Substitutions in a minibinder against a DjlA N-terminal domain protein

The target was the co-chaperone DjlA N-terminal domain-containing protein from a Gammaproteobacteria bacterium.

Target sequence: MINLLKKFFKTKKTSATEAIGDVNLACAILLIEVSYSDFKIDDKEINSIINLFESELKLSKDKAEWLSKEALNIHEDVNCLRKYIKLINEKYTKMQKRNLINMAWLVARADNMIDKNEEHRIRKLTELLHLDHKDFIKSKISTE

Starting minibinder: NEEEEETEEEKRRRRRRFMRRLRMVVKLTKKLMENGGEENYEYALIVAIILTRMVIRSYQESQ

In silico complex, binder last:
Amino acid sequence: MINLLKKFFKTKKTSATEAIGDVNLACAILLIEVSYSDFKIDDKEINSIINLFESELKLSKDKAEWLSKEALNIHEDVNCLRKYIKLINEKYTKMQKRNLINMAWLVARADNMIDKNEEHRIRKLTELLHLDHKDFIKSKISTE
Amino acid sequence: NEEEEETEEEKRRRRRRFMRRLRMVVKLTKKLMENGGEENYEYALIVAIILTRMVIRSYQESQ
């Protein structure tokens, strides 16, 4: 996954605006890669993810299928979560980290249910991003 | 506490939660890419990876 991302970015020579469509494809590749890295998801979930990419990211069927094949090929070569948290800590502002925590709460509450396991994971993410317990409490309250 | 056989309704409910959370990740990532400008695309991709892994871990642990 990370090598594929580097390839997309280097080929575009850092022109992210011209690559908005390519960035959406890279996001879809990353979602599939994460699906296969440390977790067991069956073929039905993979097809559902492909259909979601097609409908929500406006990818053609051919592009969505190509994307799923590429993610399957990199499944064995992924060491992603620790590396990505390190990148965020090195390159991004405290405000961007707080925004990530807010988005994590929005995702966890997408089905209008509160889950203790989700809260624990968001708390651990807050700690890994070197944010304060105050930041965790604020994000939990502001997204209720 | 013995493990109980999961009903088909419970399986469908967990799958719907999983898909709703994935749709939220995609929605938020798309907004971040559209609104954040060129310098934030790497950030948006990293955010998408982290949020997706959290959704998958929740799904896996709910089984």

All the structures and binding effects described here were predicted by computer, and none was measured in a laboratory.

We began with Y59F, in the binder's second helix, where Tyr59 lay against the target's Glu45 and hydrogen-bonded to it. The substitution was predicted to be harmless. Lacking the hydroxyl, Phe59 settled against the target's Phe39 and Ile41, so hydrophobic contact may have offset the lost bond. The starting design remained the running best.

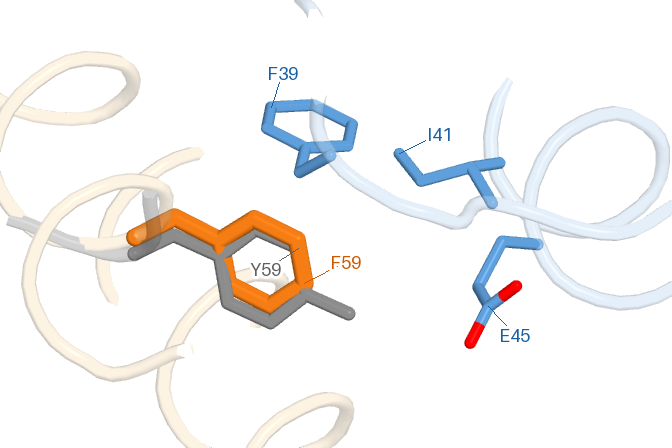
Y59F, with the old side chain in gray, the new one in orange and the target's Phe39, Ile41 and Glu45 in blue. The close-ups each come from a single predicted structure, whose polar contacts are dashed; some don't hold up in repeat predictions, and the text doesn't count them.

Next came R20N and R21V, in the first helix. Arg20 rested on the target's Asp111, while Arg21 formed salt bridges with Asp111 and Glu118, touched Val107 and hydrogen-bonded to the Ala108 backbone. Computed binding went down, and the pair was dropped. The binder shifted, Asn20 had no steady partner, and Val21 reached only the target's Ala110. Removing positive charge from beside this acidic patch was the likely cost, though neither substitution was tested alone.

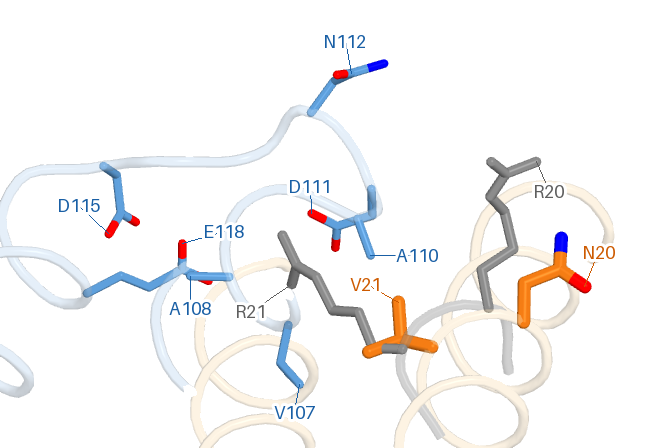
R20N and R21V, with target residues including Val107, Ala110, Asp111 and Glu118.

M54P replaced a methionine in the second helix that nestled among the target's Ala104, Arg121, Ile122 and Leu125. The predicted loss was large, and the design was discarded. The binder could no longer be placed reliably on the target. Proline lacks the backbone hydrogen a helix needs, so it probably disturbed the helix as well as removing a long hydrophobic side chain.

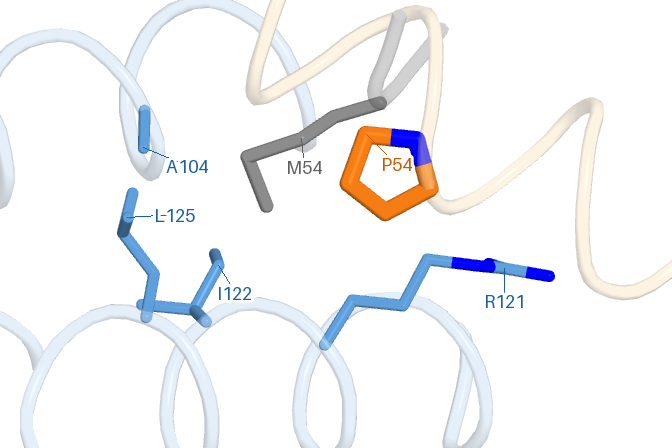
M54P, laid onto the earlier design's pose, with the target's Ala104, Arg121, Ile122 and Leu125.

Another design combined R20L with I50Y. The binder's Arg20 touched the target's Asp111, and its Ile50 touched Leu125. Computed binding held level, and we kept the running best. Leu20 lay against the target's Ala110 and Asp111, while Tyr50 spread across Leu81, Ile85 and Leu125. There was evidently room for a ring, and the charge at position 20 looked dispensable, which pointed to Arg21 in the earlier loss.

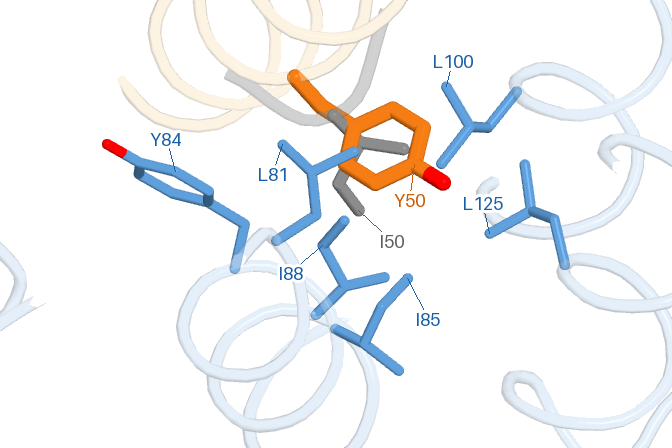
I50Y, with target residues including Leu81, Ile85 and Leu125.

With Q60L we moved toward the end of the second helix, where Gln60 leaned on the target's Phe39. The modelled interface neither improved nor deteriorated, and the substitution was left behind. The binder moved, and Leu60 only grazed the target's Asp38, apparently finding no pocket to reward its hydrophobicity.

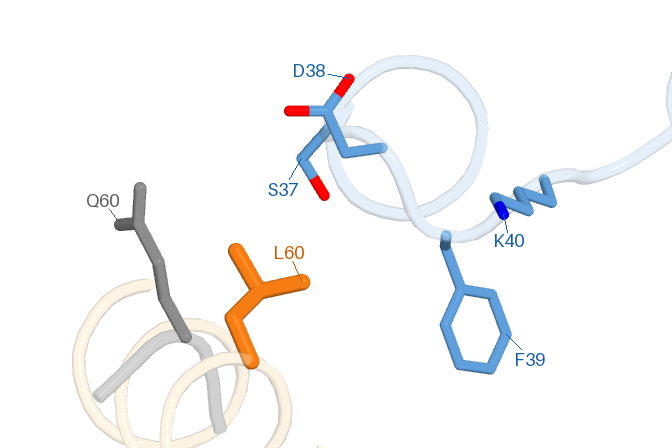
Q60L, with the target's Ser37, Asp38, Phe39 and Lys40.

We then paired L28I with Y41R. Leu28, in the first helix, sat against the target's Met103 and Leu106, whereas Tyr41, in the second, had no consistent partner. The pair was predicted to be harmless and was not retained. In a shifted pose, Ile28 held Met103 but lost Leu106, and Arg41 touched the target's Phe9 and formed a salt bridge with Asp22. A gain and a loss may have cancelled, or both may have been minor.

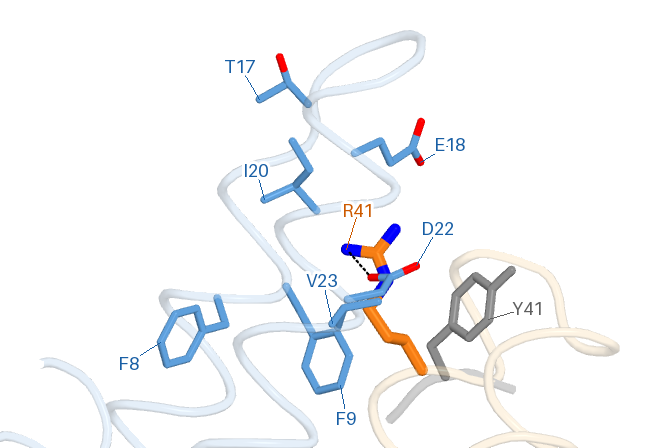
Y41R, with target residues including Phe9 and Asp22.

L28P and E42M altered that same leucine along with the second helix's Glu42, which made a salt bridge with the target's Lys91 and a hydrogen bond with Tyr92. This design was expected to be a much weaker binder, and we set it aside. No trustworthy bound arrangement emerged. Proline within the first helix was an obvious suspect, but methionine could not have kept the salt bridge either, so the blame could not be assigned.

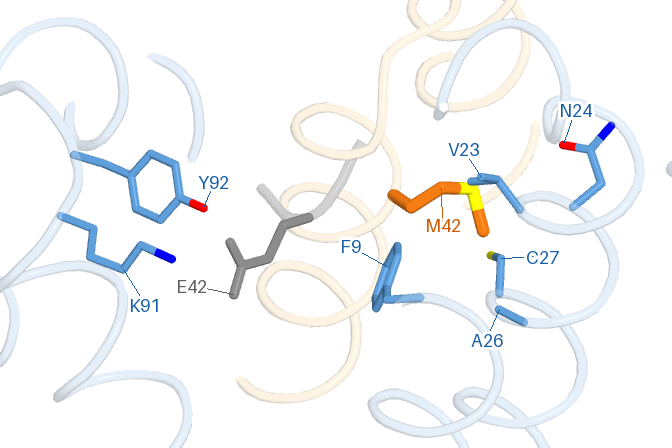
E42M, laid onto the earlier design's pose, with target residues including Lys91 and Tyr92.

R23Q and E61L each removed a charge. Arg23, in the first helix, lay on the target's Leu52, and Glu61, at the end of the second, formed a salt bridge with Arg121. There was no appreciable predicted gain or loss, so the running best stood. The binder shifted, with Gln23 losing steady contact and Leu61 just brushing Arg121. A salt bridge so near the binder's end may have been too exposed to water to contribute much.

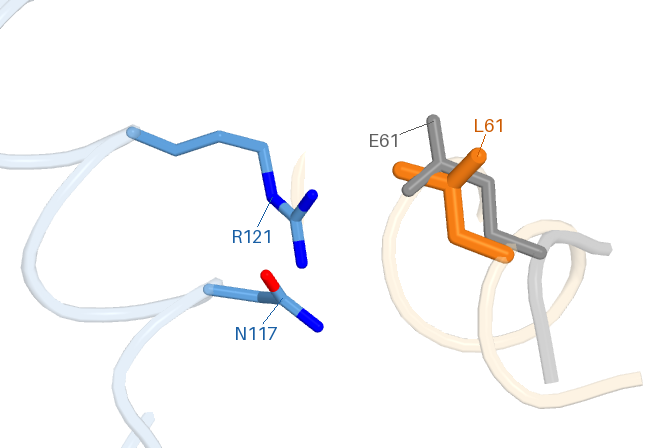
E61L, with the target's Asn117 and Arg121.

N40M changed an asparagine early in the second helix that had no lasting contact with the target. Computed binding went up, and this design became the running best. Yet Met40 only skimmed the target's Gln96. The binder's Ile50 picked up the target's Tyr84, but that had also happened in designs with no gain, so the contacts did not explain the result. Methionine favors helices more than asparagine does and may have steadied this one.

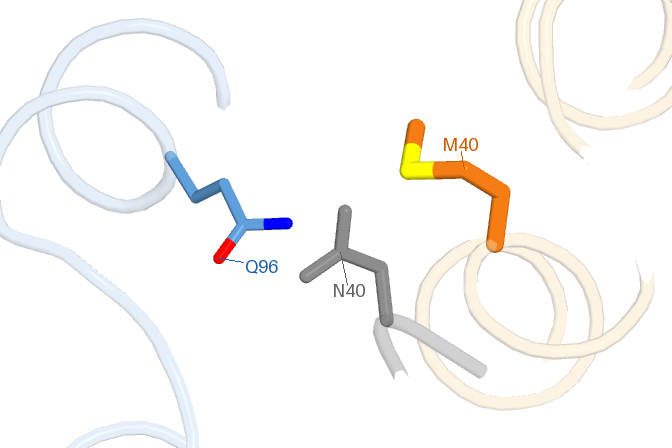
N40M, with the target's Gln96.

With Met40 in place, we returned to Y59F, where the tyrosine still touched and hydrogen-bonded to the target's Glu45. Computed binding stayed about where it was, and Tyr59 was kept. Phe59 lay against the target's Ile41 and Glu45, suggesting that the ring could serve without its hydroxyl.

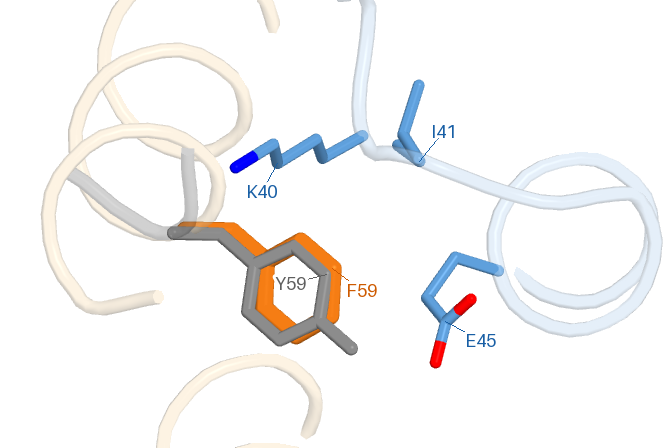
Y59F, with the target's Lys40, Ile41 and Glu45.

Y59F was then joined by E61Q, changing both the hydrogen-bond partner of the target's Glu45 and the salt-bridge partner of its Arg121. Together they were predicted to be harmless, and neither was carried forward. Phe59 again met the target's Ile41 and Glu45, and Gln61 hydrogen-bonded to Arg121. As with leucine at position 61, the negative charge seemed optional.

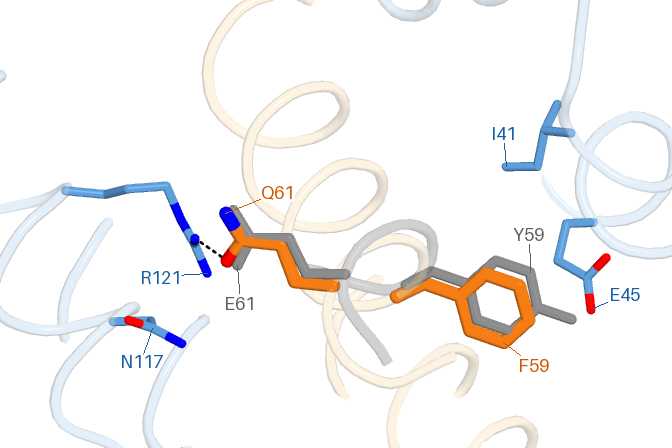
Y59F and E61Q, with the target's Ile41, Glu45, Asn117 and Arg121.

Y43F addressed another tyrosine in the second helix, which rested against the target's Tyr92 and Gln96 and hydrogen-bonded to the Gln96 backbone. The modelled interface was about as good as before, leaving the running best unchanged. Phe43 gave up the bond but kept both neighbors, so the ring probably did most of the work.

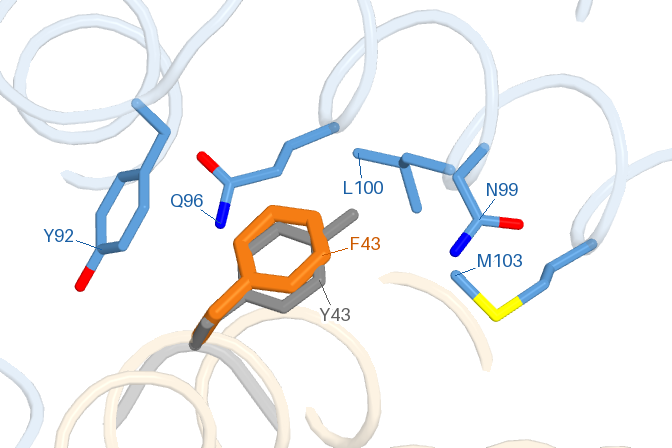
Y43F, with target residues including Tyr92 and Gln96.

In V26T we changed a first-helix valine that touched the target's Phe53, Glu56 and Leu57. Computed binding hardly moved, and we stayed with valine. Thr26 kept Phe53 and Glu56 and exchanged Leu57 for Leu52. Threonine has nearly valine's shape, which likely let it fit this partly polar site.

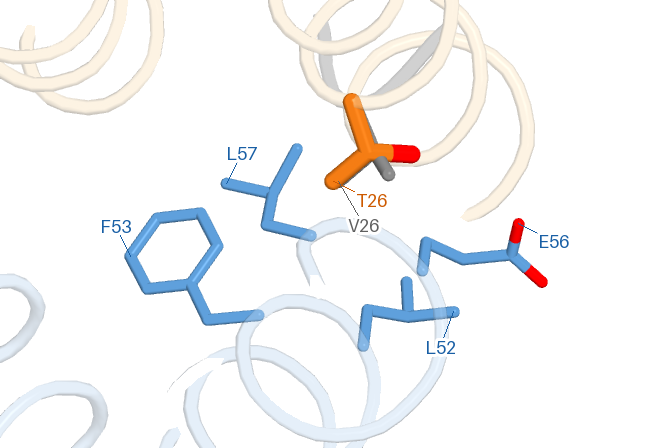
V26T, with the target's Leu52, Phe53, Glu56 and Leu57.

E38Y and Y43D came together in the second helix. Glu38 touched the target's Lys13, and Tyr43 had its hold on Tyr92 and Gln96. The modelled interface deteriorated sharply, and the pair was abandoned. Tyr38 found no steady partner. Asp43 stayed by Tyr92 but left Gln96 and formed a salt bridge with the target's Lys91, while the binder's Glu42 lost its bonds to Lys91 and Tyr92. Since phenylalanine had been tolerated, trading the ring for a small, competing acid was a plausible cause, although E38Y may have contributed.

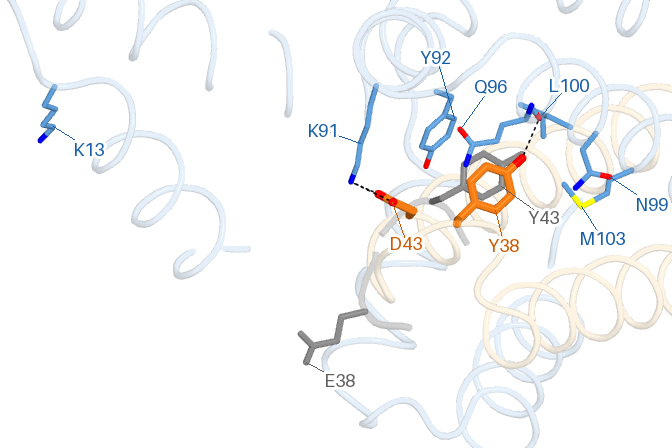
E38Y and Y43D, with target residues including Lys13, Lys91, Tyr92 and Gln96.

R15K changed a first-helix arginine that lay along the target's Lys44 and formed a salt bridge with Glu45. It was predicted to be harmless and was not adopted. Lys15 made only glancing contact with Glu45, which suggested that the bridge had added little.

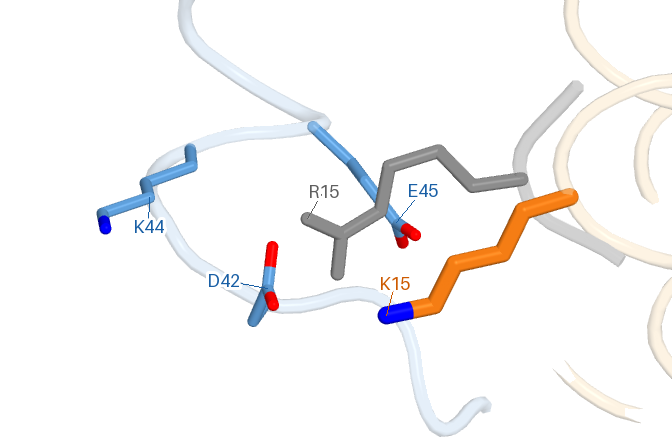
R15K, with the target's Asp42, Lys44 and Glu45.

We next combined R21K and R53T, one in each helix. In the running best, Arg21 touched the target's Val107, hydrogen-bonded to the Ala108 backbone and formed a salt bridge with Glu118, while Arg53 lay against Asn73 and Leu81. This design was expected to be a stronger binder and took over as the running best. Lys21 kept the salt bridge and rested on Val107 and Ala108. Thr53 hydrogen-bonded to the backbone of the target's Ala71 and touched Ile74, and the binder's Gln60 gained a hydrogen bond to the target's His75. The smaller threonine may have let the helix seat better while lysine preserved the charge, but neither substitution could be credited alone.

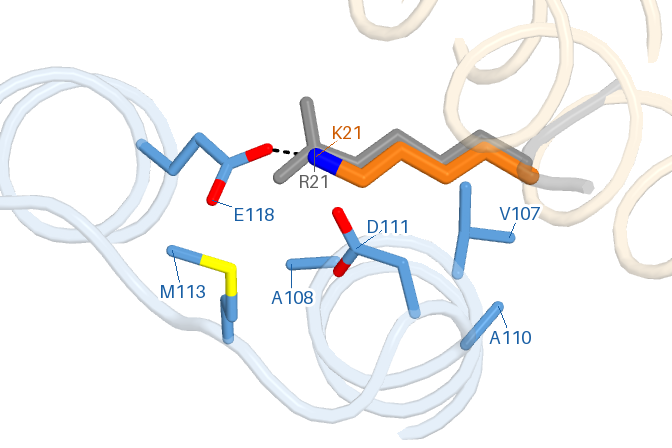
R21K, with target residues including Val107, Ala108 and Glu118.

E39D shortened a glutamate early in the second helix that only brushed the target's Tyr92. Computed binding was essentially unchanged, and the running best stood. Asp39 had no regular partner, as might be expected at the fringe of the interface.

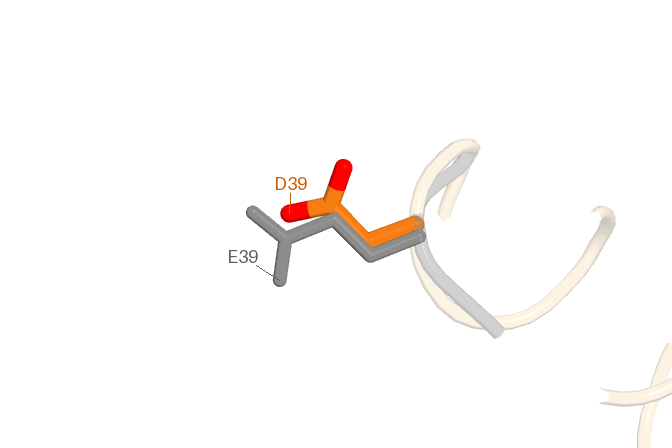
E39D, with no target residue close enough to be drawn.

R23Q and Y59F were then tried together. Arg23 now only grazed the target's Leu52, and Tyr59 touched Ile41 and Glu45, hydrogen-bonding to the latter. The pair brought neither a predicted gain nor a loss and was not kept. Gln23 still grazed Leu52, and Phe59 retained both neighbors, so neither the charge nor the hydroxyl appeared necessary.

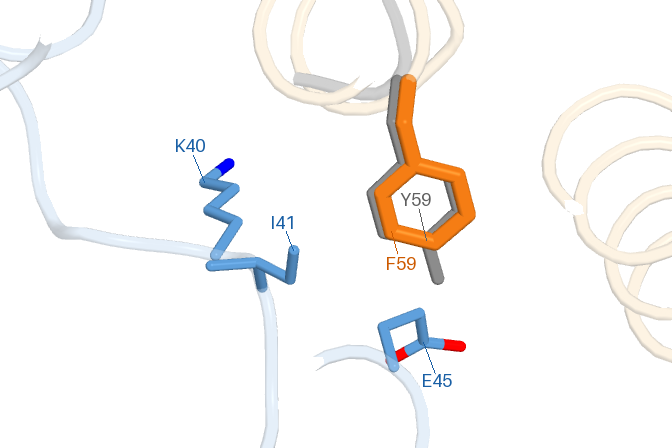
Y59F, with the target's Lys40, Ile41 and Glu45.

The best design overall carried R21K, N40M and R53T. It had a confidently modelled interface and showed a large predicted gain over the start.

Final minibinder: NEEEEETEEEKRRRRRRFMRKLRMVVKLTKKLMENGGEEMYEYALIVAIILTTMVIRSYQESQ

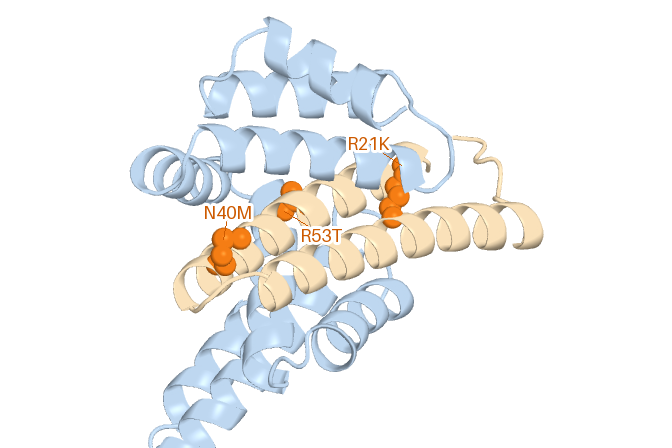
The final complex, with the target in pale blue, the binder in pale orange and the side chains that differ from the start as orange spheres.

For this target, the predictions favored two unbroken helices with hydrophobic faces. The binder's Leu28, Val47 and Leu51 gathered around the target's Met103, Ile46 met Tyr84, Leu87 and Ile88, and Met54 lay against Ala104 and Ile122. Binder residues Leu22, Val26, Ile49 and Ile56 covered the target helices bearing Ile49, Phe53 and Ile74. Most of these positions were never varied, so their importance was inferred from the model.

Around that core, the predictions favored a positive charge at binder position 21 facing the target's Glu118, with lysine there accompanied by threonine at 53. They also favored methionine at 40 and an aromatic ring at 43, with Glu42 left paired to the target's Lys91. Either tyrosine or phenylalanine served at 43 and 59, and positions 15, 20, 23, 39, 60 and 61 tolerated the changes seen in the neutral designs. The features to avoid, going by the designs with predicted losses, were proline within either helix, an uncharged valine at 21 and a small acid at 43.